Reshaping a minibinder against a hydrogenase maturation protease

The starting design was a 75-residue minibinder that laid two helices against a hydrogenase maturation protease from Betaproteobacteria. Every outcome here is a prediction drawn from computed structures of the two proteins together, and nothing was measured.

Target sequence: MSAPFVILACGNPSRGDDALGPQLLARLDAWLRAEGLAESFALIEDFQFQIEHALDLEARRAALFIDAGTGTPAPFTLQPVLPDDTPGHSTHAIPPAAVLAVYRRVVGGEPPPAHVLCVRGERFELGTGLSPAAAAHLEAAWPSLRAFCHALLQSTADGGKA

Starting binder: MKKKGFKSSGGRRREEYLKMKRRIIRKLKVLEKLSSIIINDDSLSEDERAWAEKAAEYVSEQIIIDVKKLIEFLQ

Structure prediction before any mutation:
Amino acid sequence: MSAPFVILACGNPSRGDDALGPQLLARLDAWLRAEGLAESFALIEDFQFQIEHALDLEARRAALFIDAGTGTPAPFTLQPVLPDDTPGHSTHAIPPAAVLAVYRRVVGGEPPPAHVLCVRGERFELGTGLSPAAAAHLEAAWPSLRAFCHALLQSTADGGKA
Amino acid sequence: MKKKGFKSSGGRRREEYLKMKRRIIRKLKVLEKLSSIIINDDSLSEDERAWAEKAAEYVSEQIIIDVKKLIEFLQ
């Protein structure tokens, strides 16, 4: 049986603040293991969200996408995302909404409820570590990420009594 | 997908190889499904068909890239 929740993070750890997603996911992995919660969450990391990530949503109760960007307000945003089947003109990196639209066609049925946690990054140069601003944004996002995971677990506990 | 609980240096290299292969196989599965929809699903609107054709083209290009990366890794 697969984990009821899936958390997908993208980013290239070698490109400055693009390491935000991978670093958040690594911290989450350590925390989930320390709390005895690791079996409830499938954690997936890639350089970019890809069309085949739709396959990772199958049989899940909820999904969270984690990325970094310059277009999100500092320090981060956490928002629901719905499928968007507008034809993809961004052919090499697809947004979470497009992954959900792929799910409808490739897996079938409605994808699980999903959110995007986007952490504000400033610089994405090859071979740099996190900027001081990005490190602060990661710290600000960390309690919200944990709270989100607890909220998912609480929804399962309420419905899991059968 | 579950990841291994721990890794050695030799285990990391083998894990990367398997990850590359799995990525290609999963893209092929997506391409197969999109191709079937394009060819066999007569109920598609023009917009839905255009989307599926563009997605199939994208996935095909990414498969080629992934195969080239795998070949380079094996050298």

On the binder's first helix, R23, R26 and K27 formed salt bridges with the target's D46, D56 and E52, respectively. Further along, V30 nestled among target residues I51, E52, L55 and V106. On the second helix, W51 lay against the target's V102 and R105, Y58 hydrogen-bonded to Q50 and the backbone of T91 and H92, and V59 met I51. All replacements below were made in the binder.

The first trial, R26E+K54E+V59I, left predicted binding about the same. R26 had made a salt bridge to the target's D56 and a hydrogen bond to the backbone of E52, whereas glutamate put a negative charge beside D56. Binder E54 settled against T91, and I59 kept the contact with I51. The binder also shifted, trading some contacts for others, which may have offset the repulsion. The starting design was kept.

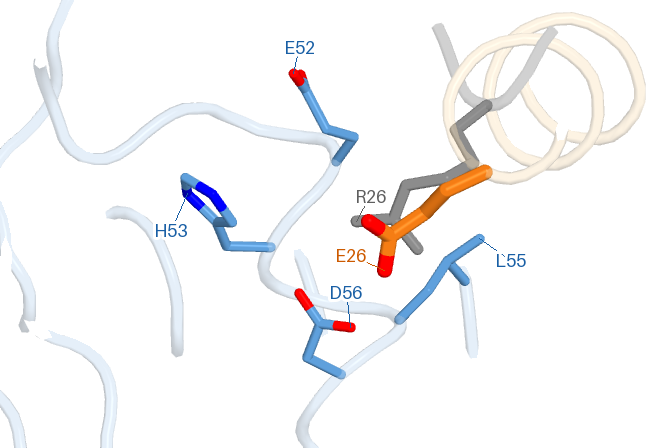
R26E near target residues E52, L55 and D56, with the old side chain gray, the new one orange and the target's residues blue. Here and below, any dashes link polar atoms that lie close in one sampled model; some don't hold up in repeat predictions, and the text doesn't count them.

K33Y+W51T was predicted to impair binding severely, and the variant could not be placed reliably on the target. Binder K33 had rested on the target's V106, and W51 on V102 and R105. A small, polar threonine would cover much less of that surface than tryptophan, though the new tyrosine may also have contributed.

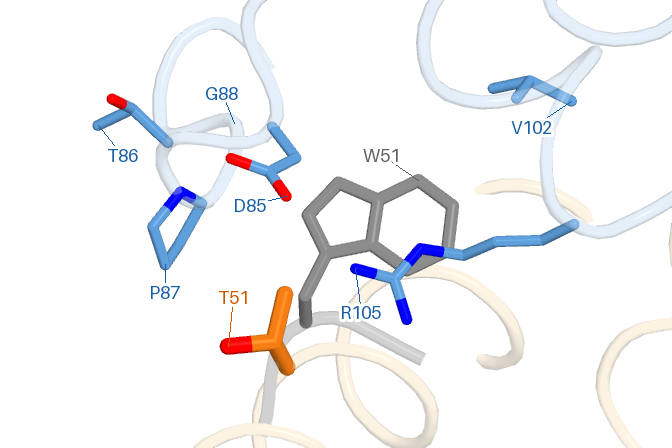
W51T overlaid on the earlier design's pose, near target residues D85, V102 and R105.

W51F alone gave a large predicted gain and became the best design so far. Phenylalanine kept the contacts with the target's V102 and R105 and added D85 and A101, while binder L34 came to rest against V106. The smaller ring probably fitted this spot more snugly while still offering a broad nonpolar face.

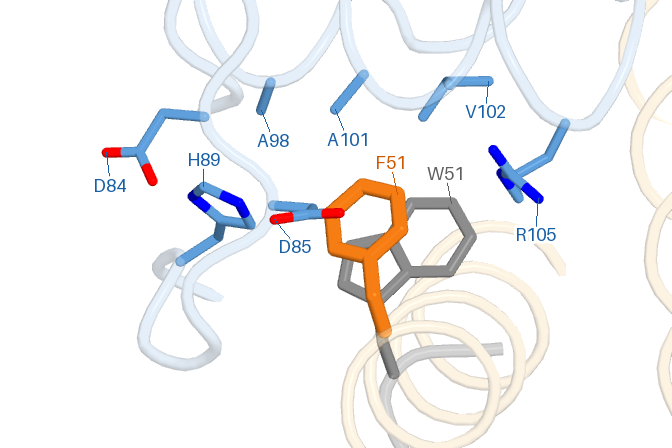
W51F among target residues D85, A101, V102 and R105.

V30R+A55P+E61N was a far poorer predicted binder, with no dependable placement. Binder V30 had sat against the target's I51, L55 and V106, a greasy setting for a long, charged arginine. A55 and E61 had only grazed the target, but proline lacks the backbone hydrogen that a helix needs and could have distorted the second one. Either problem might have been enough.

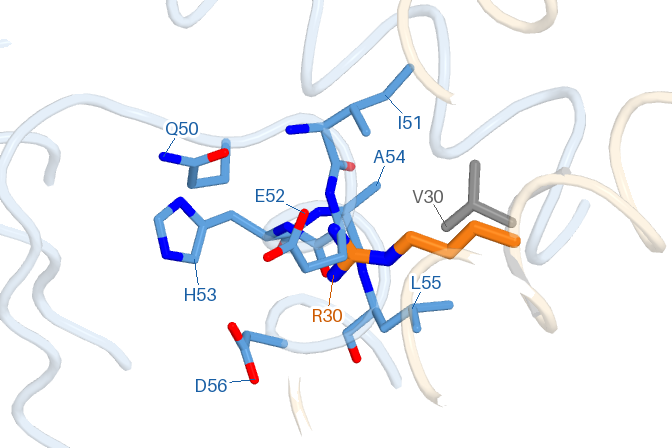
V30R overlaid on the earlier design's pose, near target residues I51, E52 and L55.

S35L made no appreciable difference to predicted binding and was not kept. Neither serine nor leucine at this first-helix position stayed in touch with the target, so the added nonpolar surface apparently had nothing to meet.

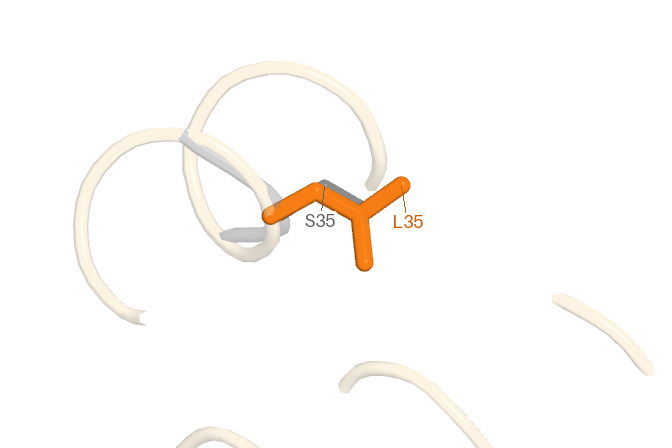
S35L, with no target residue close enough to be drawn.

L44F+E48I was computed to be strongly unfavorable, leaving the binder's position uncertain. L44, in the binder's connecting loop, and E48, on the second helix, had only brushed the target's R105. Isoleucine removed a negative charge near that arginine, but such light contacts do not explain so large a loss.

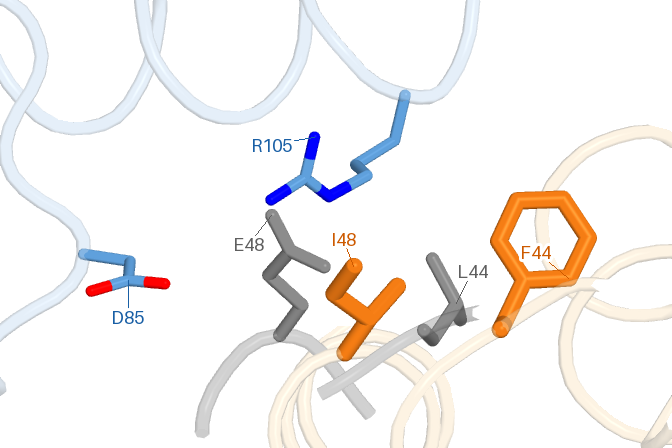
L44F+E48I near target residues D85 and R105.

With K54Q+Y58D, the design was predicted to bind more weakly. In the best design so far, binder Y58 lay against the target's I51 and I94, while the shorter, charged aspartate met only T91. Q54 gave up the lysine's faint contact with P87, and binder K27 lost a hydrogen bond to Q50. Removing the ring from its nonpolar neighbors was the likeliest cause.

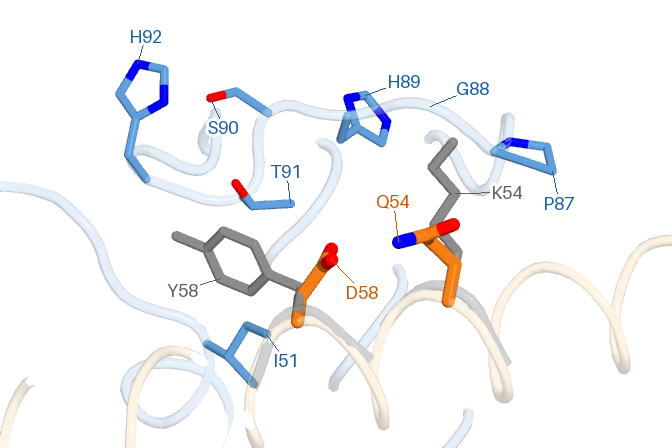
K54Q+Y58D near target residues I51, P87, T91 and H92.

D47G+K54S was predicted to improve binding, and both replacements were carried forward. Where lysine had skimmed the target's P87, serine sat against it and hydrogen-bonded to the backbone of G88. Binder G47 also came within light contact of P87, unlike the aspartate before it. Small residues may have let the second helix approach this target loop, though their separate contributions remained unknown.

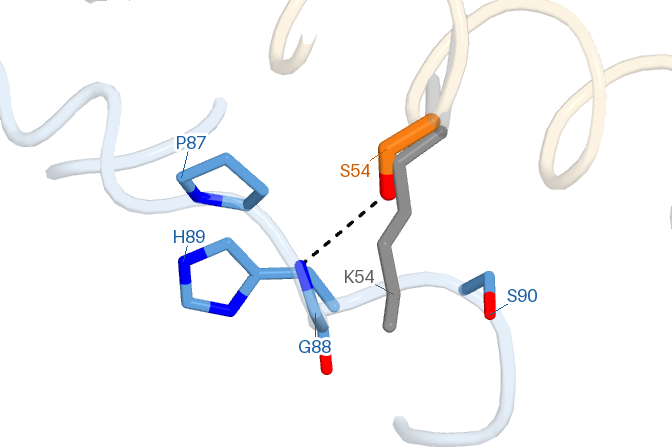
K54S beside target residues P87, G88, H89 and S90.

L44Q+E48H+A50W produced a predicted loss. Binder H48 hydrogen-bonded to the target's R105, which glutamate had only brushed, and W50 pressed on P87 more than alanine had. Q44 lost the leucine's marginal contact with R105. These contacts do not account for the result, a reminder that more touching need not mean a better design.

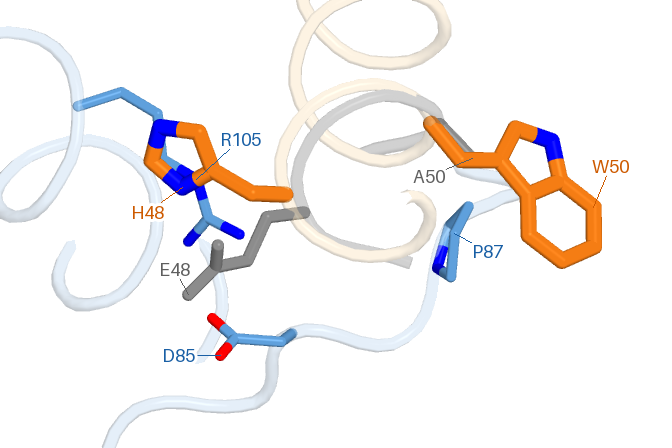
E48H+A50W near target residues D85, P87 and R105.

R26M+K27L was predicted to bind far more weakly, and no convincing arrangement of the complex emerged. The binder's arginine and lysine had paired with the target's D56 and E52, and had hydrogen-bonded to the E52 backbone and Q50. Nonpolar side chains could do none of this. Since losing R26 had been tolerated in the first trial, losing K27, or both charges together, may have mattered more.

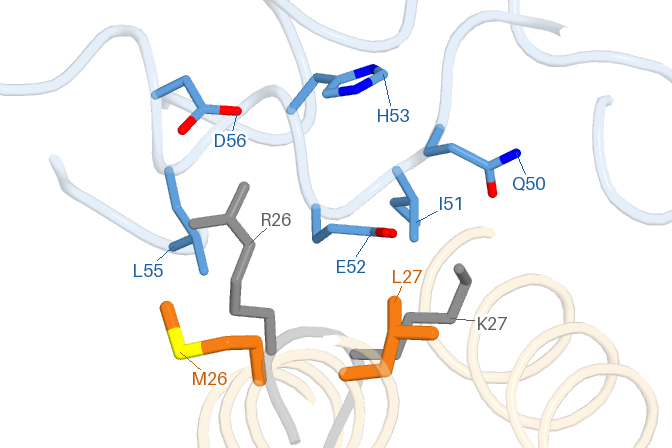
R26M+K27L overlaid on the earlier design's pose, near target residues Q50, E52 and D56.

R23M+L44M+G47L was computed to be unfavorable. Methionine at binder position 23 gave up the salt bridge to the target's D46 and only grazed E52, while M44 stayed at the fringe of R105. L47 and F51 both gained firm contact with P87. The lost bridge or the added bulk near the target's loop could have been responsible, but the trial did not separate them.

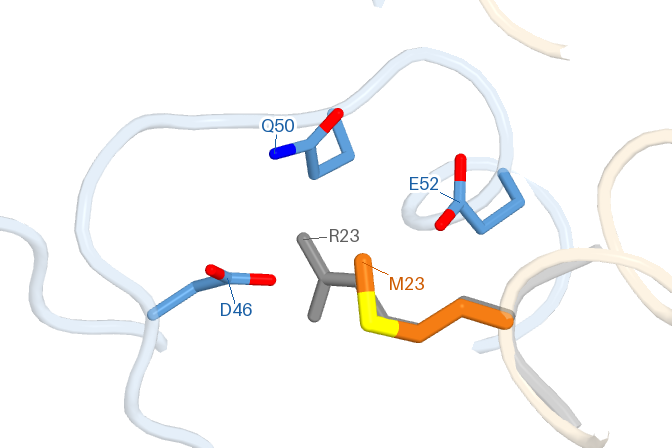
R23M near target residues D46, Q50 and E52.

R23A+I37Q+A55M was a better predicted binder and became the best design so far. Binder M55 reached the target's I51 and V102, which alanine had scarcely met, plausibly filling a nonpolar gap. Q37 stayed against R105 and added a hydrogen bond that isoleucine could not make. No single replacement could be credited, but A23 also lacked the bridge to D46, so that pairing appeared dispensable.

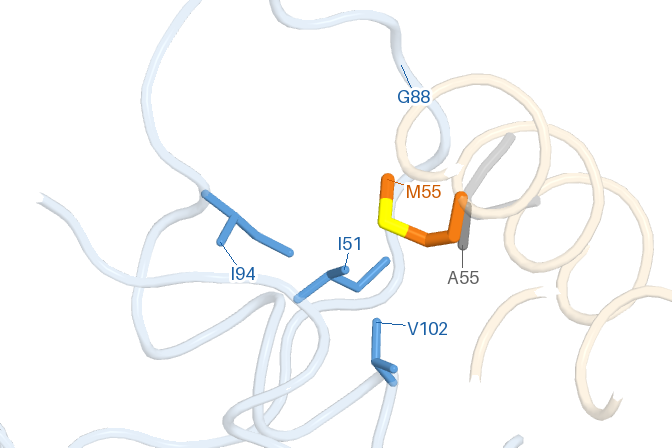
A55M among target residues I51, I94 and V102.

K27D+S54T brought a large predicted loss. Binder K27 had paired with the target's E52 and hydrogen-bonded to Q50, whereas aspartate faced E52 with a like charge. T54, just a methyl group larger than serine, held neither P87 nor the G88 backbone. Binder R26, V30 and Y58 lost contacts too, suggesting that the disturbance spread across both helices.

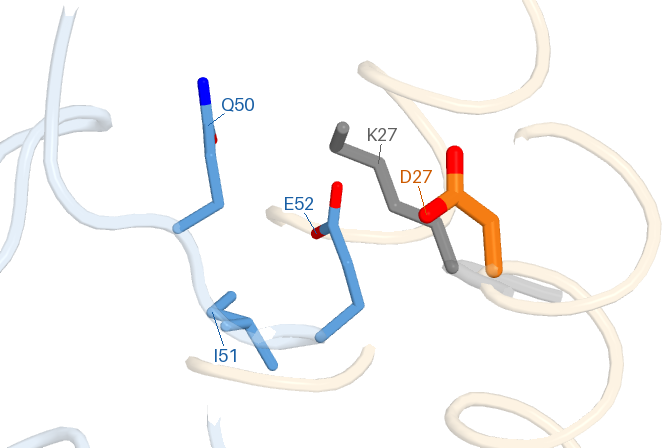
K27D near target residues Q50, I51 and E52.

V30Y by itself was predicted to impair binding sharply, and the variant found no reliable seat. The binder's valine had fitted against the target's I51, E52 and L55. Together with the earlier arginine variant, this suggested a tight space with little room for a large side chain.

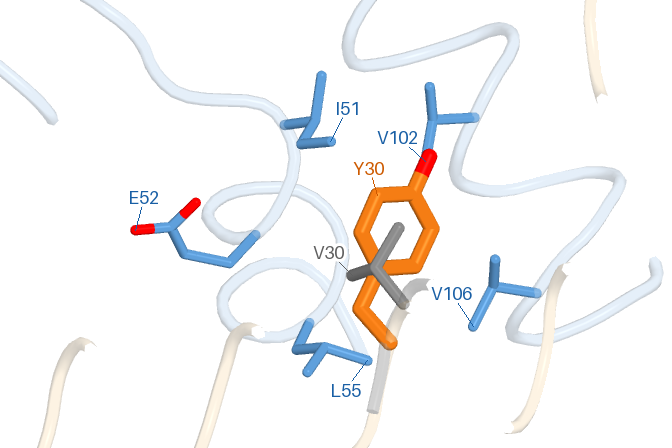
V30Y near target residues I51, E52, L55 and V106.

K27N+K33L+M55Y was computed to be highly unfavorable, with the binding arrangement unresolved. Asparagine could not reproduce binder K27's salt bridge to the target's E52, and leucine replaced a lysine resting on V106. A rigid tyrosine may also have been too bulky where flexible M55 had fitted against I51 and V102. The causes could not be disentangled.

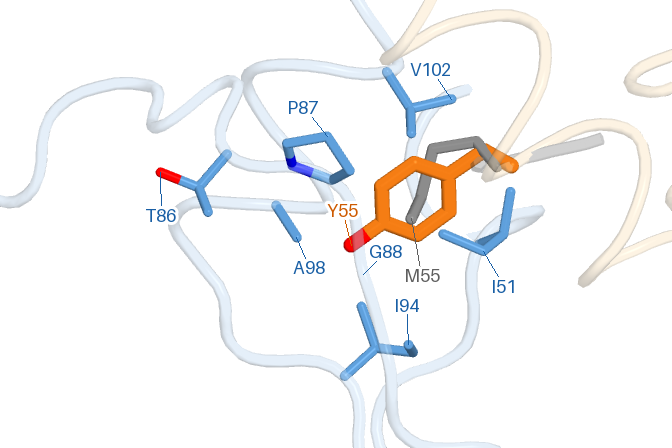
M55Y near target residues I51, I94, A98 and V102.

M1H+L34R was a much poorer predicted binder and could not be positioned with confidence. M1, at the binder's tip, had made no lasting contact, but L34 had lain against the target's R105 and V106. Arginine there was the likelier culprit, bringing positive charge next to both another arginine and a nonpolar valine.

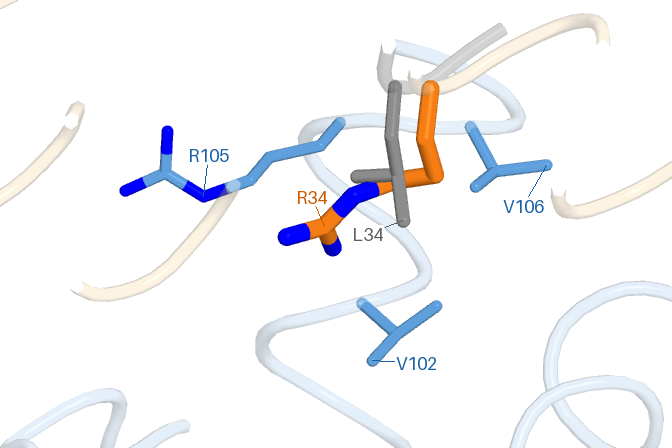
L34R near target residues V102, R105 and V106.

K19M left predicted binding essentially unchanged and was not adopted. The binder's lysine had only glanced off the target's E45, and methionine made no consistent contact, so this edge of the interface seemed to contribute little.

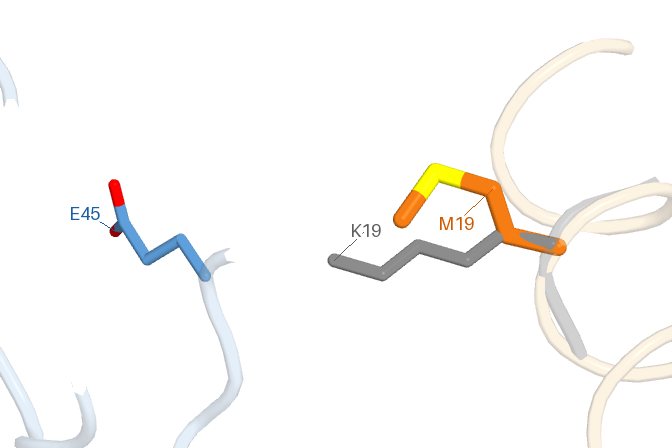
K19M near target residue E45.

The best design overall carried R23A+I37Q+D47G+W51F+K54S+A55M. It was predicted to bind far more tightly than the starting design, and its interface was modeled with confidence.

Final binder: MKKKGFKSSGGRRREEYLKMKRAIIRKLKVLEKLSSQIINDDSLSEGERAFAESMAEYVSEQIIIDVKKLIEFLQ

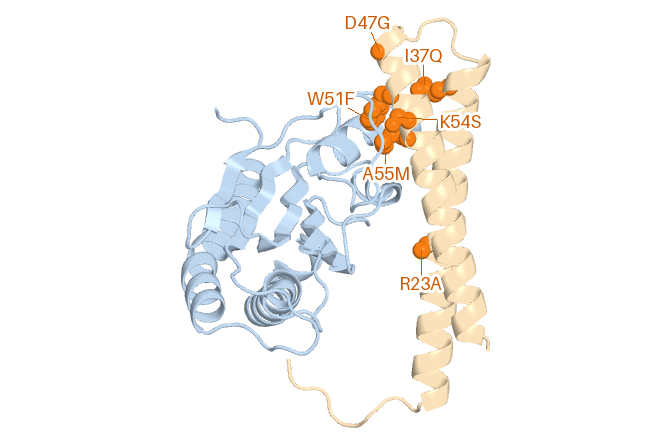
The whole final complex, with the target pale blue, the binder pale orange and side chains that differ from the start shown as orange spheres.

The predictions favored a closely fitted nonpolar center. Phenylalanine at binder position 51, against the target's A101, V102 and R105, was the one improvement demonstrated in isolation. Around it, the favored design had compact V30 against I51 and L55, L34 against V106, flexible M55 against I51 and V102, and Y58 and V59 against I51, with the tyrosine also reaching I94.

Around that center, the predictions favored matched polar partners: positive K27 and R26 facing the target's E52 and D56, Q37 hydrogen-bonding to R105, and small S54 meeting the G88 backbone. Most of this evidence came from combined replacements. The predictions argued most directly against a bulky residue at binder position 30, and more tentatively against losing the charge at 27, arginine at 34, proline or tyrosine at 55, and removing the ring at 51 or 58.